Mutating a nanobody against a Bacillales phosphoesterase

The target is a phosphoesterase from Bacillales: MKQLMNSVKKKAGEKERTAVLRLEMDYELATLFEAMGDNNENVKKRTKQKLEKIREELVRLKAL

The starting nanobody, numbered sequentially along its chain: QVQLVESGGGLVQAEGSLRLSCLVSGDFSSIYALGWYRQAPGKQREFVARIQVWGTIKYADSVRGRFTISKDNSKKTLYLQMGSLQPEDTAVYYCRLVSWDEYWGQGTQVTVSS

Predicted structure:
């Protein structure tokens, strides 16, 4: 596969990964917001950990 | 170092309208979700509405069709337009946001008389 085609495929794969991470972030933000209302500390902690991992990956993809 | 200041509460007749505002001070660019909760006397805190960074909006069933959440990024302000108000909407309304950490307002009282 030519270098130009590899670059296009890499950008397309990163776009798809970004879209998945955005959906996951959207879900975890909803979960965290609801856990804040319930004062559910275990859910808040787990959700914040998931959000931090999602944030780190989005930063690597330059999508944040 | 984010602060939330709610305003716009007050006394209103049933079927009336109010617009709540929540001014966000500090770094607005890292805010990923904003919303409203309310708490009536003797009741648990209840979710009202949320708007998320990429446009997802959620309402509690009890307010769907009557309340509208929105934000104005240039004014750093979250809004809740409340219409068709009923006495059961009486509560302290709280603005909240998520930017990886949790931030809370002090609340604004809404009282709906019959």
């Amino acid at each position: 596969m030519k270098q130009l085609m590899n670059s296009v495929k890499k950008k397309a794969g990163e776009k798809e990964r970004t879209a998945v991470l955005r959906l996951e972030m959207d879900y975890e933000l909803a979960t965290l917001f609801e856990a804040m209302g319930d004062n559910n500390e275990n859910v808040k902690k787990r959700t914040k950990q998931k959000l931090e991992k999602i944030r780190e990956e989005l930063v690597r993809l330059k999508a944040l | 170092q984010v602060q939330l200041v709610e305003s716009g509460g007050g006394l209103v007749q049933a079927e009336g309208s109010l617009r709540l505002s929540c001014l966000v001070s500090g770094d607005f660019s890292s805010i990923y979700a904003l919303g409203w909760y309310r708490q009536a006397p003797g009741k648990q805190r209840e979710f009202v509405a949320r708007i998320q960074v990429w446009g997802t909006i959620k309402y509690a069933d009890s307010v769907r069709g009557r309340f509208t959440i929105s934000k104005d990024n240039s004014k750093k302000t979250l809004y809740l337009q409340m219409g068709s108000l009923q006495p059961e909407d009486t509560a302290v309304y709280y603005c909240r946001l998520v930017s990886w950490d949790e931030y809370w307002g002090q609340g604004t009282q809404v009282t709906v008389s019959s």

Every structure and effect described here rests on a computed prediction of the interface, not on measurement.

1. We begin with Y32R/L34N/L97M. The binder's Y32, in CDR1, rests against target M25 and L29, its L34 grazes target F33, and its L97, in CDR3, makes no steady contact. Does this variant retain less affinity than the starting design, our first template? Result: No, it is predicted to retain about the same, and the template stays. R32 only brushes target L29, but binder I31 gains target M25 and L64, and binder K58 pairs with target E34, perhaps compensating.

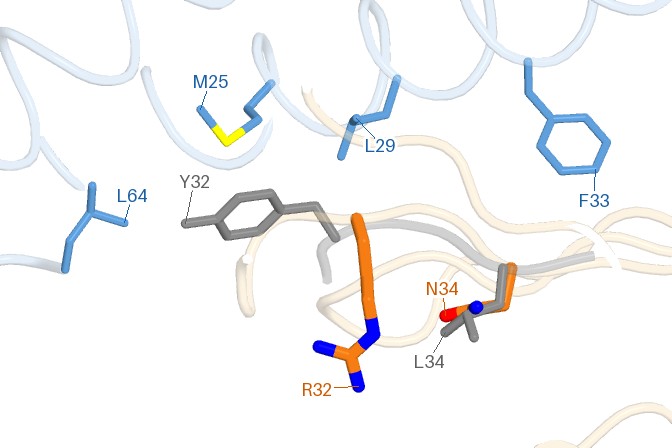
Y32R/L34N near target M25, L29 and F33, with old side chains gray, new ones orange and target residues blue. Dashes in these pictures mark polar contacts in a single prediction; the discussion ignores those that don't recur across predictions.

2. Is Y32V/R50Y/Y103L a neutral change for binding? Besides Y32, it replaces CDR2's R50, which lies against target A30 and F33 and forms a salt bridge with E34, and CDR3's Y103, which has no steady contact. Result: No, it is predicted to be detrimental. The variant cannot be placed reliably on the target, so contacts cannot tell us why.

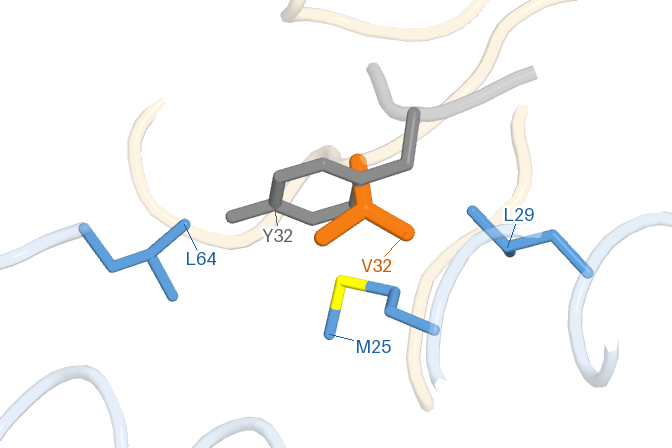
Y32V beside target M25, L29 and L64.

3. Does A33S/R50G/E102K tend to improve or spoil binding? R50 goes again, along with CDR1's A33, which skims target F33, and CDR3's E102, which touches target M36 and forms salt bridges with K44 and K48. Result: It tends to spoil predicted binding. No dependable complex emerges. A lysine facing two lysines could be repelled, though the other mutations may contribute.

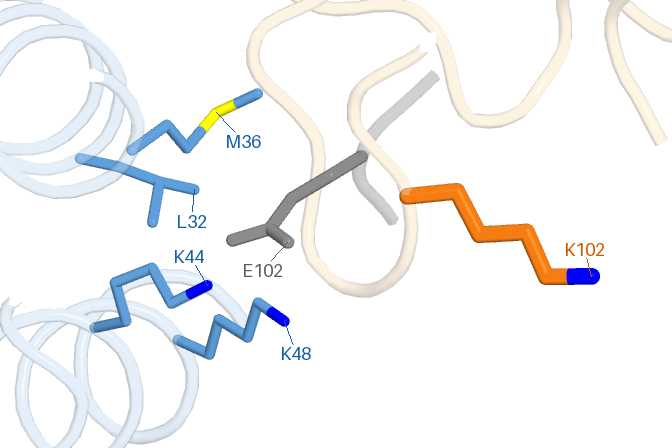
E102K laid onto the earlier design's pose, near target M36, K44 and K48.

4. In CDR2, W54 leans on target R22, M25 and L58. Would swapping the template for W54P improve our hit? Result: Yes, a predicted improvement, and it becomes the template. Proline keeps only target R22. Binder S30 now hydrogen-bonds to target R55, binder Y32 leaves target M25 and L29 to bond with E52, and binder Q52 loses a hydrogen bond to target D26. The small, rigid ring may let the loops settle differently.

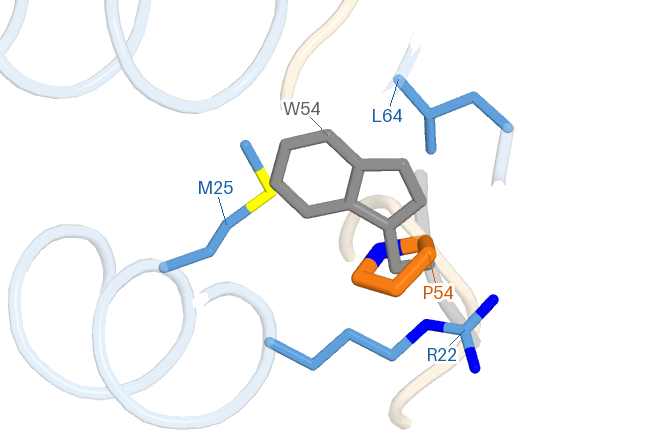
W54P near target R22, M25 and L64, with the old binder laid onto the new pose.

5. CDR3's W100 now sits against target K48 and Q49, with a backbone hydrogen bond to K48. Is the W100E version a better binder than the template? Result: No, they are predicted to be on par, so W100 stays. Glutamate loses the packing but keeps the backbone bond, suggesting that the large ring is dispensable here.

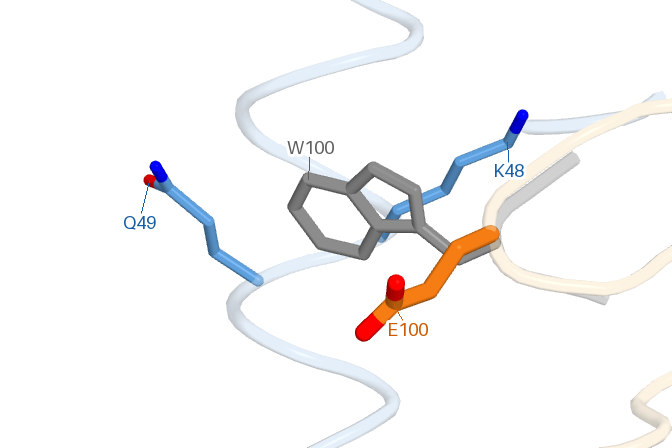
W100E beside target K48 and Q49.

6. Does Y32W/P54Y/I57T make this binder stickier? Its Y32 touches target L51 and bonds to E52, its P54 meets target R22, and CDR2's I57 has no steady partner. Result: Yes, stickier in the prediction, and all three mutations carry forward. W32 spreads across target M25, L29, L32, K48 and L51, while Y54 covers target R22, M25, L58 and L64. T57 stays unengaged, and binder S30 loses its bond to target R55. Burying more hydrophobic surface probably helps, though we cannot credit either ring alone.

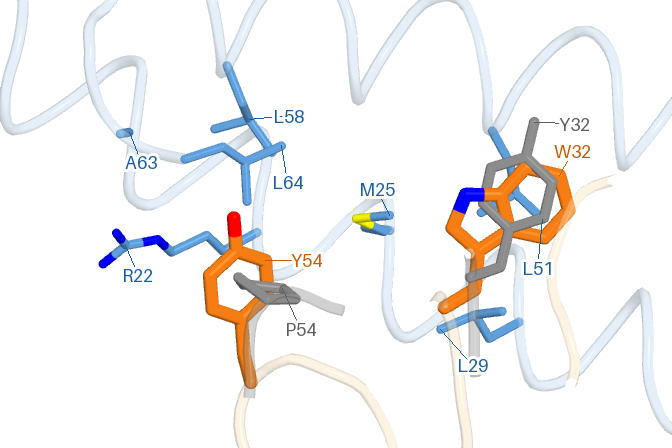
Y32W/P54Y among target R22, M25, L29, L51, L58 and L64.

7. The binder's E102 still touches target M36 and pairs with K44 and K48. Does the E102R variant retain less affinity than the template? Result: Yes, it is predicted to retain far less. No reliable placement is found. With just one mutation the inference is cleaner: reversing the charge likely turns attraction to those lysines into repulsion.

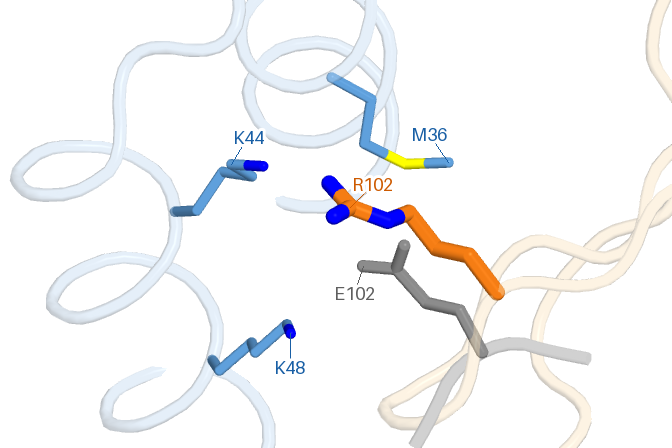
E102R beside target M36, K44 and K48.

8. Is S30N/Y54L/E102R neutral for binding? It repeats the charge reversal while changing CDR1's S30, which grazes target R55, and Y54, which covers the patch around target M25 and L58. Result: No, it is computed to be highly detrimental. The modelled complex is too uncertain to read, but E102R sufficed for a large loss last round, so we learn little about its companions.

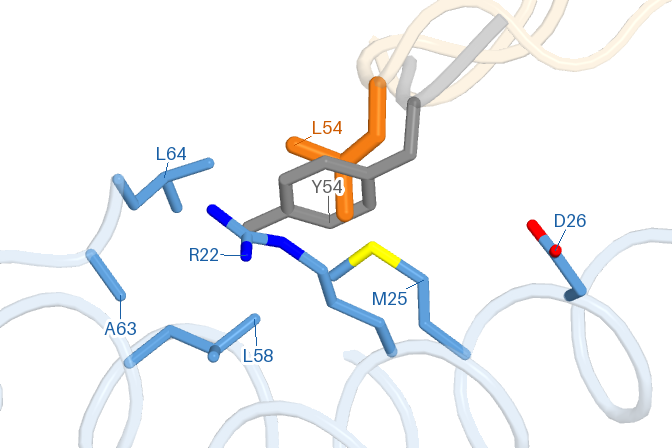
Y54L near target R22, M25, L58 and L64.

9. What does S30E/W32M/R96W tend to do, improve binding or spoil it? The binder's S30 and CDR3's R96 only brush target R55 and M36 respectively, whereas its W32 lies broadly over target L29, L32, L51 and their neighbors. Result: It is predicted to spoil binding badly. E30 gains a salt bridge to target R55, but M32 reaches only target L51 and R55, and W96 finds no steady partner. Binder V53 and V98 also lose contacts. The lost packing may outweigh the gains.

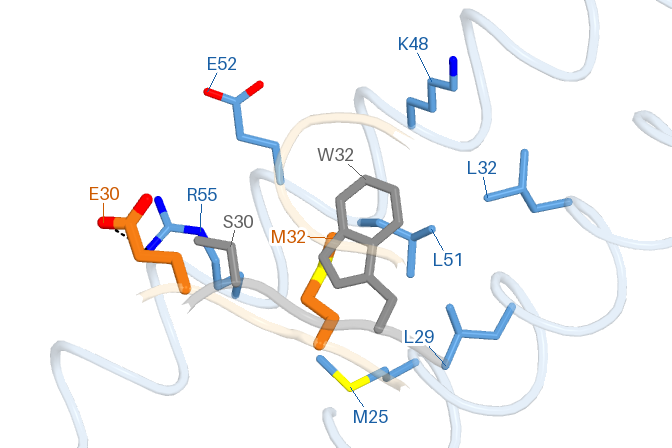
S30E/W32M near target L29, L32, L51 and R55.

10. Would trading the template for R50L/Y54R/S99T improve our hit? The binder's R50 rests on target F33, its Y54 on target R22, M25, L58 and L64, and CDR3's S99 just reaches target K48. Result: No, a large predicted setback. There is no trustworthy arrangement to inspect. An arginine may suit that greasy patch beside target R22 poorly, but losing binder R50 is also suspect.

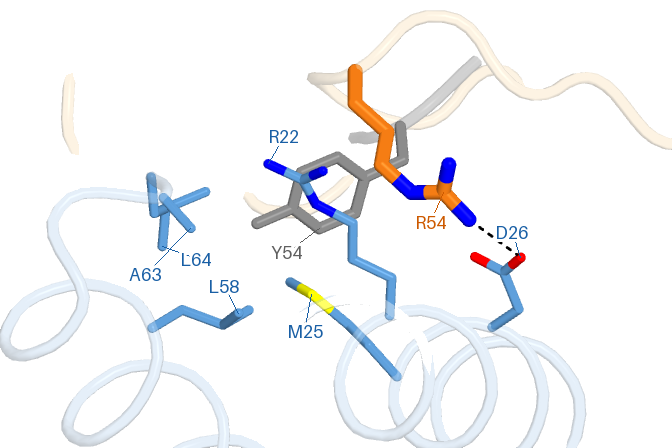
Y54R near target R22, M25, D26 and L58.

11. Next comes S30G/R96M/E102P, replacing two residues in faint contact with target R55 and M36, plus the glutamate that pairs with target K44 and K48. Is this a better binder than the template? Result: No, it is predicted to be far poorer. G30 and M96 hardly meet the target, P102 has no steady contact, and binder A33, V53 and V98 lose packing. The missing salt bridges are a plausible cause.

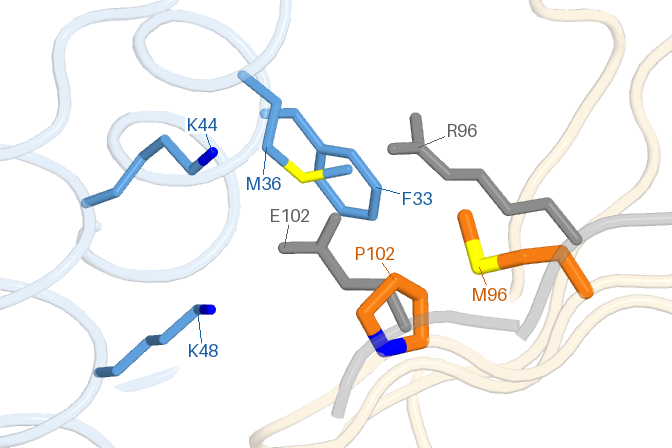
R96M/E102P near target F33, M36, K44 and K48.

12. In this template, the binder's A33 nestles against the target's F33. Does A33P make the binder stickier? Result: No, it is modelled as far less sticky. No convincing complex is found. Proline removes a backbone hydrogen-bond donor and restricts the chain, so it may distort CDR1 next to W32.

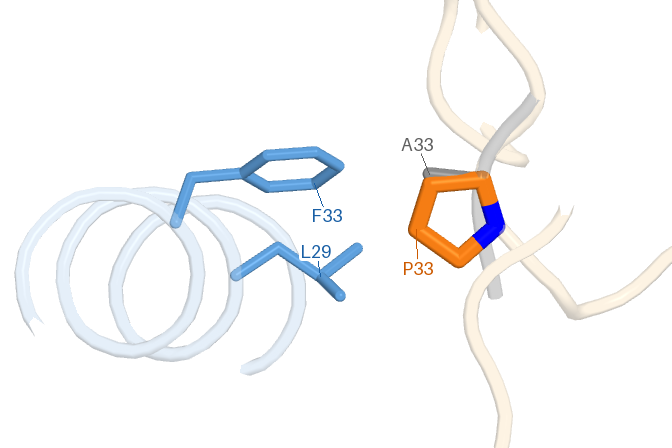
A33P laid onto the earlier design's pose, beside target L29 and F33.

13. Does S30L/R50T/T56N retain less affinity than the template? The binder's S30 skims target R55, its R50 lies on target F33, and CDR2's T56 hydrogen-bonds to target D26. Result: Yes, far less by prediction. Its position on the target is uncertain, so disruption of those CDR2 contacts is only a guess.

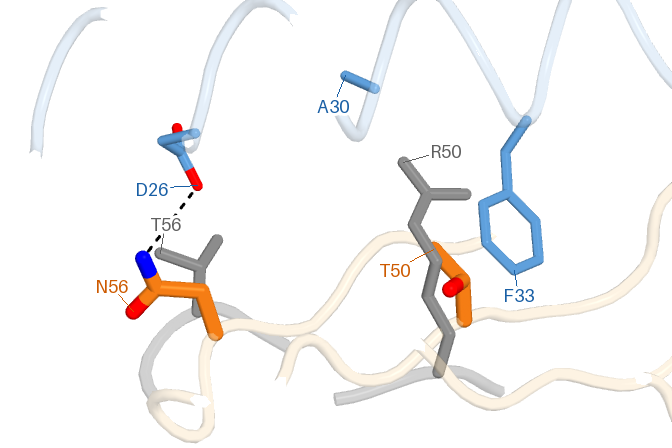
R50T/T56N beside target D26, A30 and F33.

14. Is R50L/Y54D/V98L a neutral change? Along with R50 on target F33 and Y54 on the patch around target M25, it alters CDR3's V98, which presses against target F33 and M36. Result: No, it is predicted to be strongly detrimental. No contacts can be assigned reliably. Aspartate could be costly to bury on that patch, and both other mutations could disturb the fit around target F33.

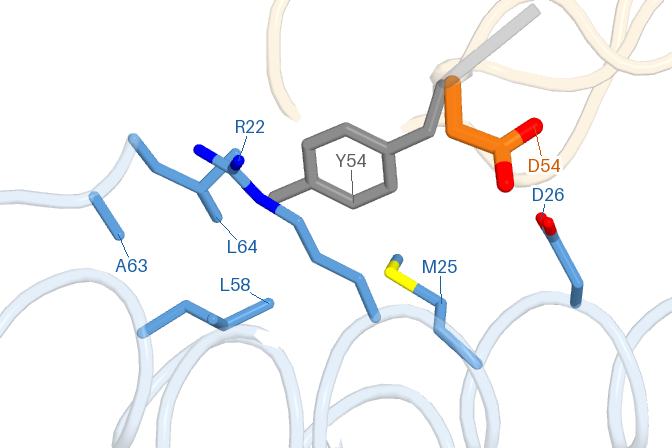
Y54D laid onto the earlier design's pose, near target R22, M25, D26 and L58.

15. Would you expect S30D/Y54G/E102L to improve or spoil binding? It changes the serine near target R55, the tyrosine over target M25 and L58, and the glutamate paired with target K44 and K48. Result: It spoils predicted binding severely. The variant has no well-defined placement. Glycine offers no side chain and leucine no charge, so two anchors may be lost together.

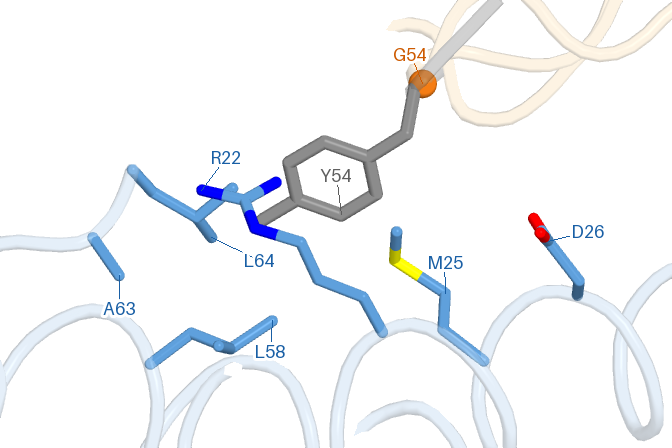
Y54G near target R22, M25, L58 and L64.

16. Consider F28P/Q52D/Y54P. CDR1's F28 has no steady contact, CDR2's Q52 touches target L29, and Y54 covers target R22, M25, L58 and L64. Would this swap improve our hit? Result: Yes, a large predicted improvement, and it becomes the template. P54 keeps the tyrosine's partners, D52 meets target M25 and L29 despite the like charge of target D26 nearby, and P28 stays unengaged. Binder S30 and W32 both gain hydrogen bonds to target E52, and W32 trades target M25 for R55, while binder A33 and V98 shed some packing. The prolines may favor a better-fitting loop shape, but no mutation is isolated.

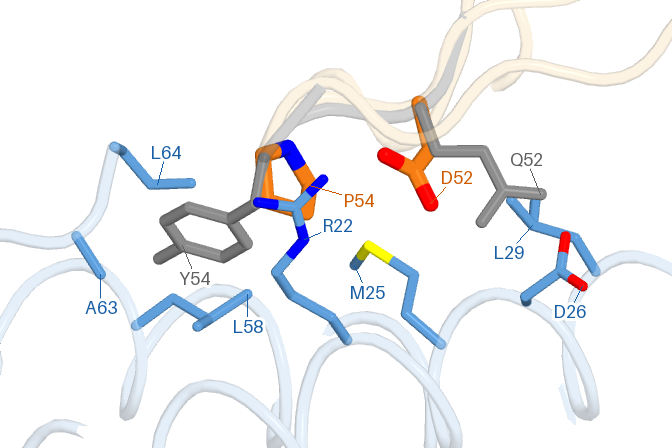
Q52D/Y54P near target R22, M25, D26 and L29, with the old binder laid onto the new pose.

17. Is the S30P/P54L/K58F version a better binder than the template? The binder's S30 bonds to target E52, its P54 covers the patch around target M25 and L58, and CDR2's K58 forms a salt bridge with target D26. Result: No, they are computed to be on par, and the template stays. P30 leans on target R55, L54 meets target R22, M25, D26 and L29, and F58 has no steady partner. New packing may offset the lost polar bonds.

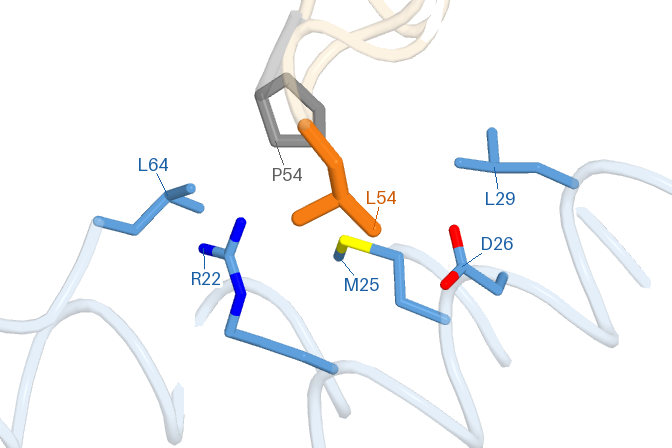
P54L near target R22, M25, D26 and L29, with the old binder laid onto the new pose.

18. Does S29Q/S30R/E102Y make the binder stickier? CDR1's S29 has no steady contact, S30 bonds to target E52, and the binder's E102 now merely grazes target M36. Result: No, it is predicted to be far less sticky. Q29 stays unengaged, R30 forms a salt bridge with target E52, and Y102 lies against target L32, M36 and K48. Binder W32 loses its bond to target E52, but with both gains and losses elsewhere, the contacts do not explain so large a drop.

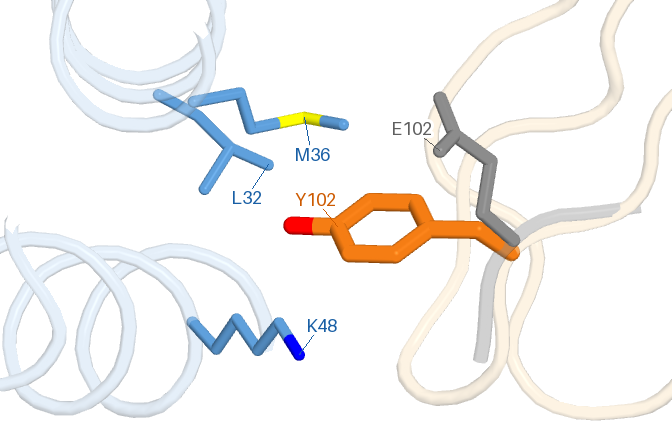
E102Y beside target L32, M36 and K48.

The best design overall is the template from round 16, which carries F28P/Y32W/Q52D/W54P/I57T and is predicted to bind far better than the start: QVQLVESGGGLVQAEGSLRLSCLVSGDPSSIWALGWYRQAPGKQREFVARIDVPGTTKYADSVRGRFTISKDNSKKTLYLQMGSLQPEDTAVYYCRLVSWDEYWGQGTQVTVSS

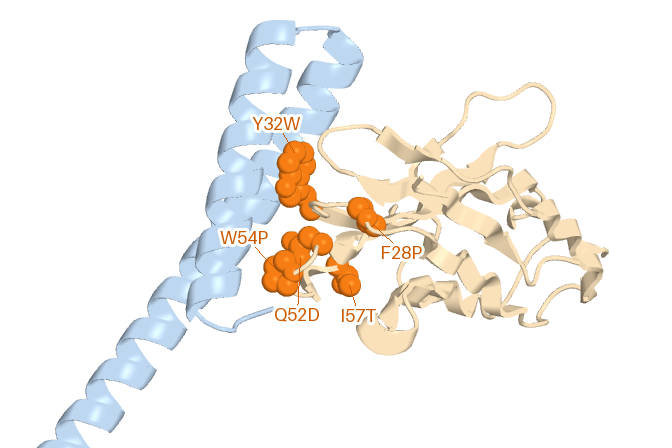
The whole final complex, with the target pale blue, the binder pale orange and side chains that differ from the start as orange spheres.

So what does this target want? The predictions favor covering the hydrophobic face of its helices, with polar bonds around the edge. At binder position 32 they favor tryptophan, which spans target L32, K48, L51 and R55 and joins binder S30 in bonding to target E52. At position 54, facing target R22, M25, L58 and L64, they favor compact proline, although tyrosine and leucine are accommodated in some combinations. Binder R50, R96 and V98 surround target F33, and binder R50 and K58 offer positive charge to target D26. Position 100 bonds through its backbone and tolerates glutamate in the one template where it is tried.

The predictions also favor keeping binder E102 and R50. Every variant replacing either fares worse, although R50 is never changed alone and E102 lacks its salt bridges in the final complex. The clearest things to avoid are positive charge at binder position 102 and proline at 33. Charged residues or glycine at 54 also look unfavorable, on the weaker evidence of combined mutations.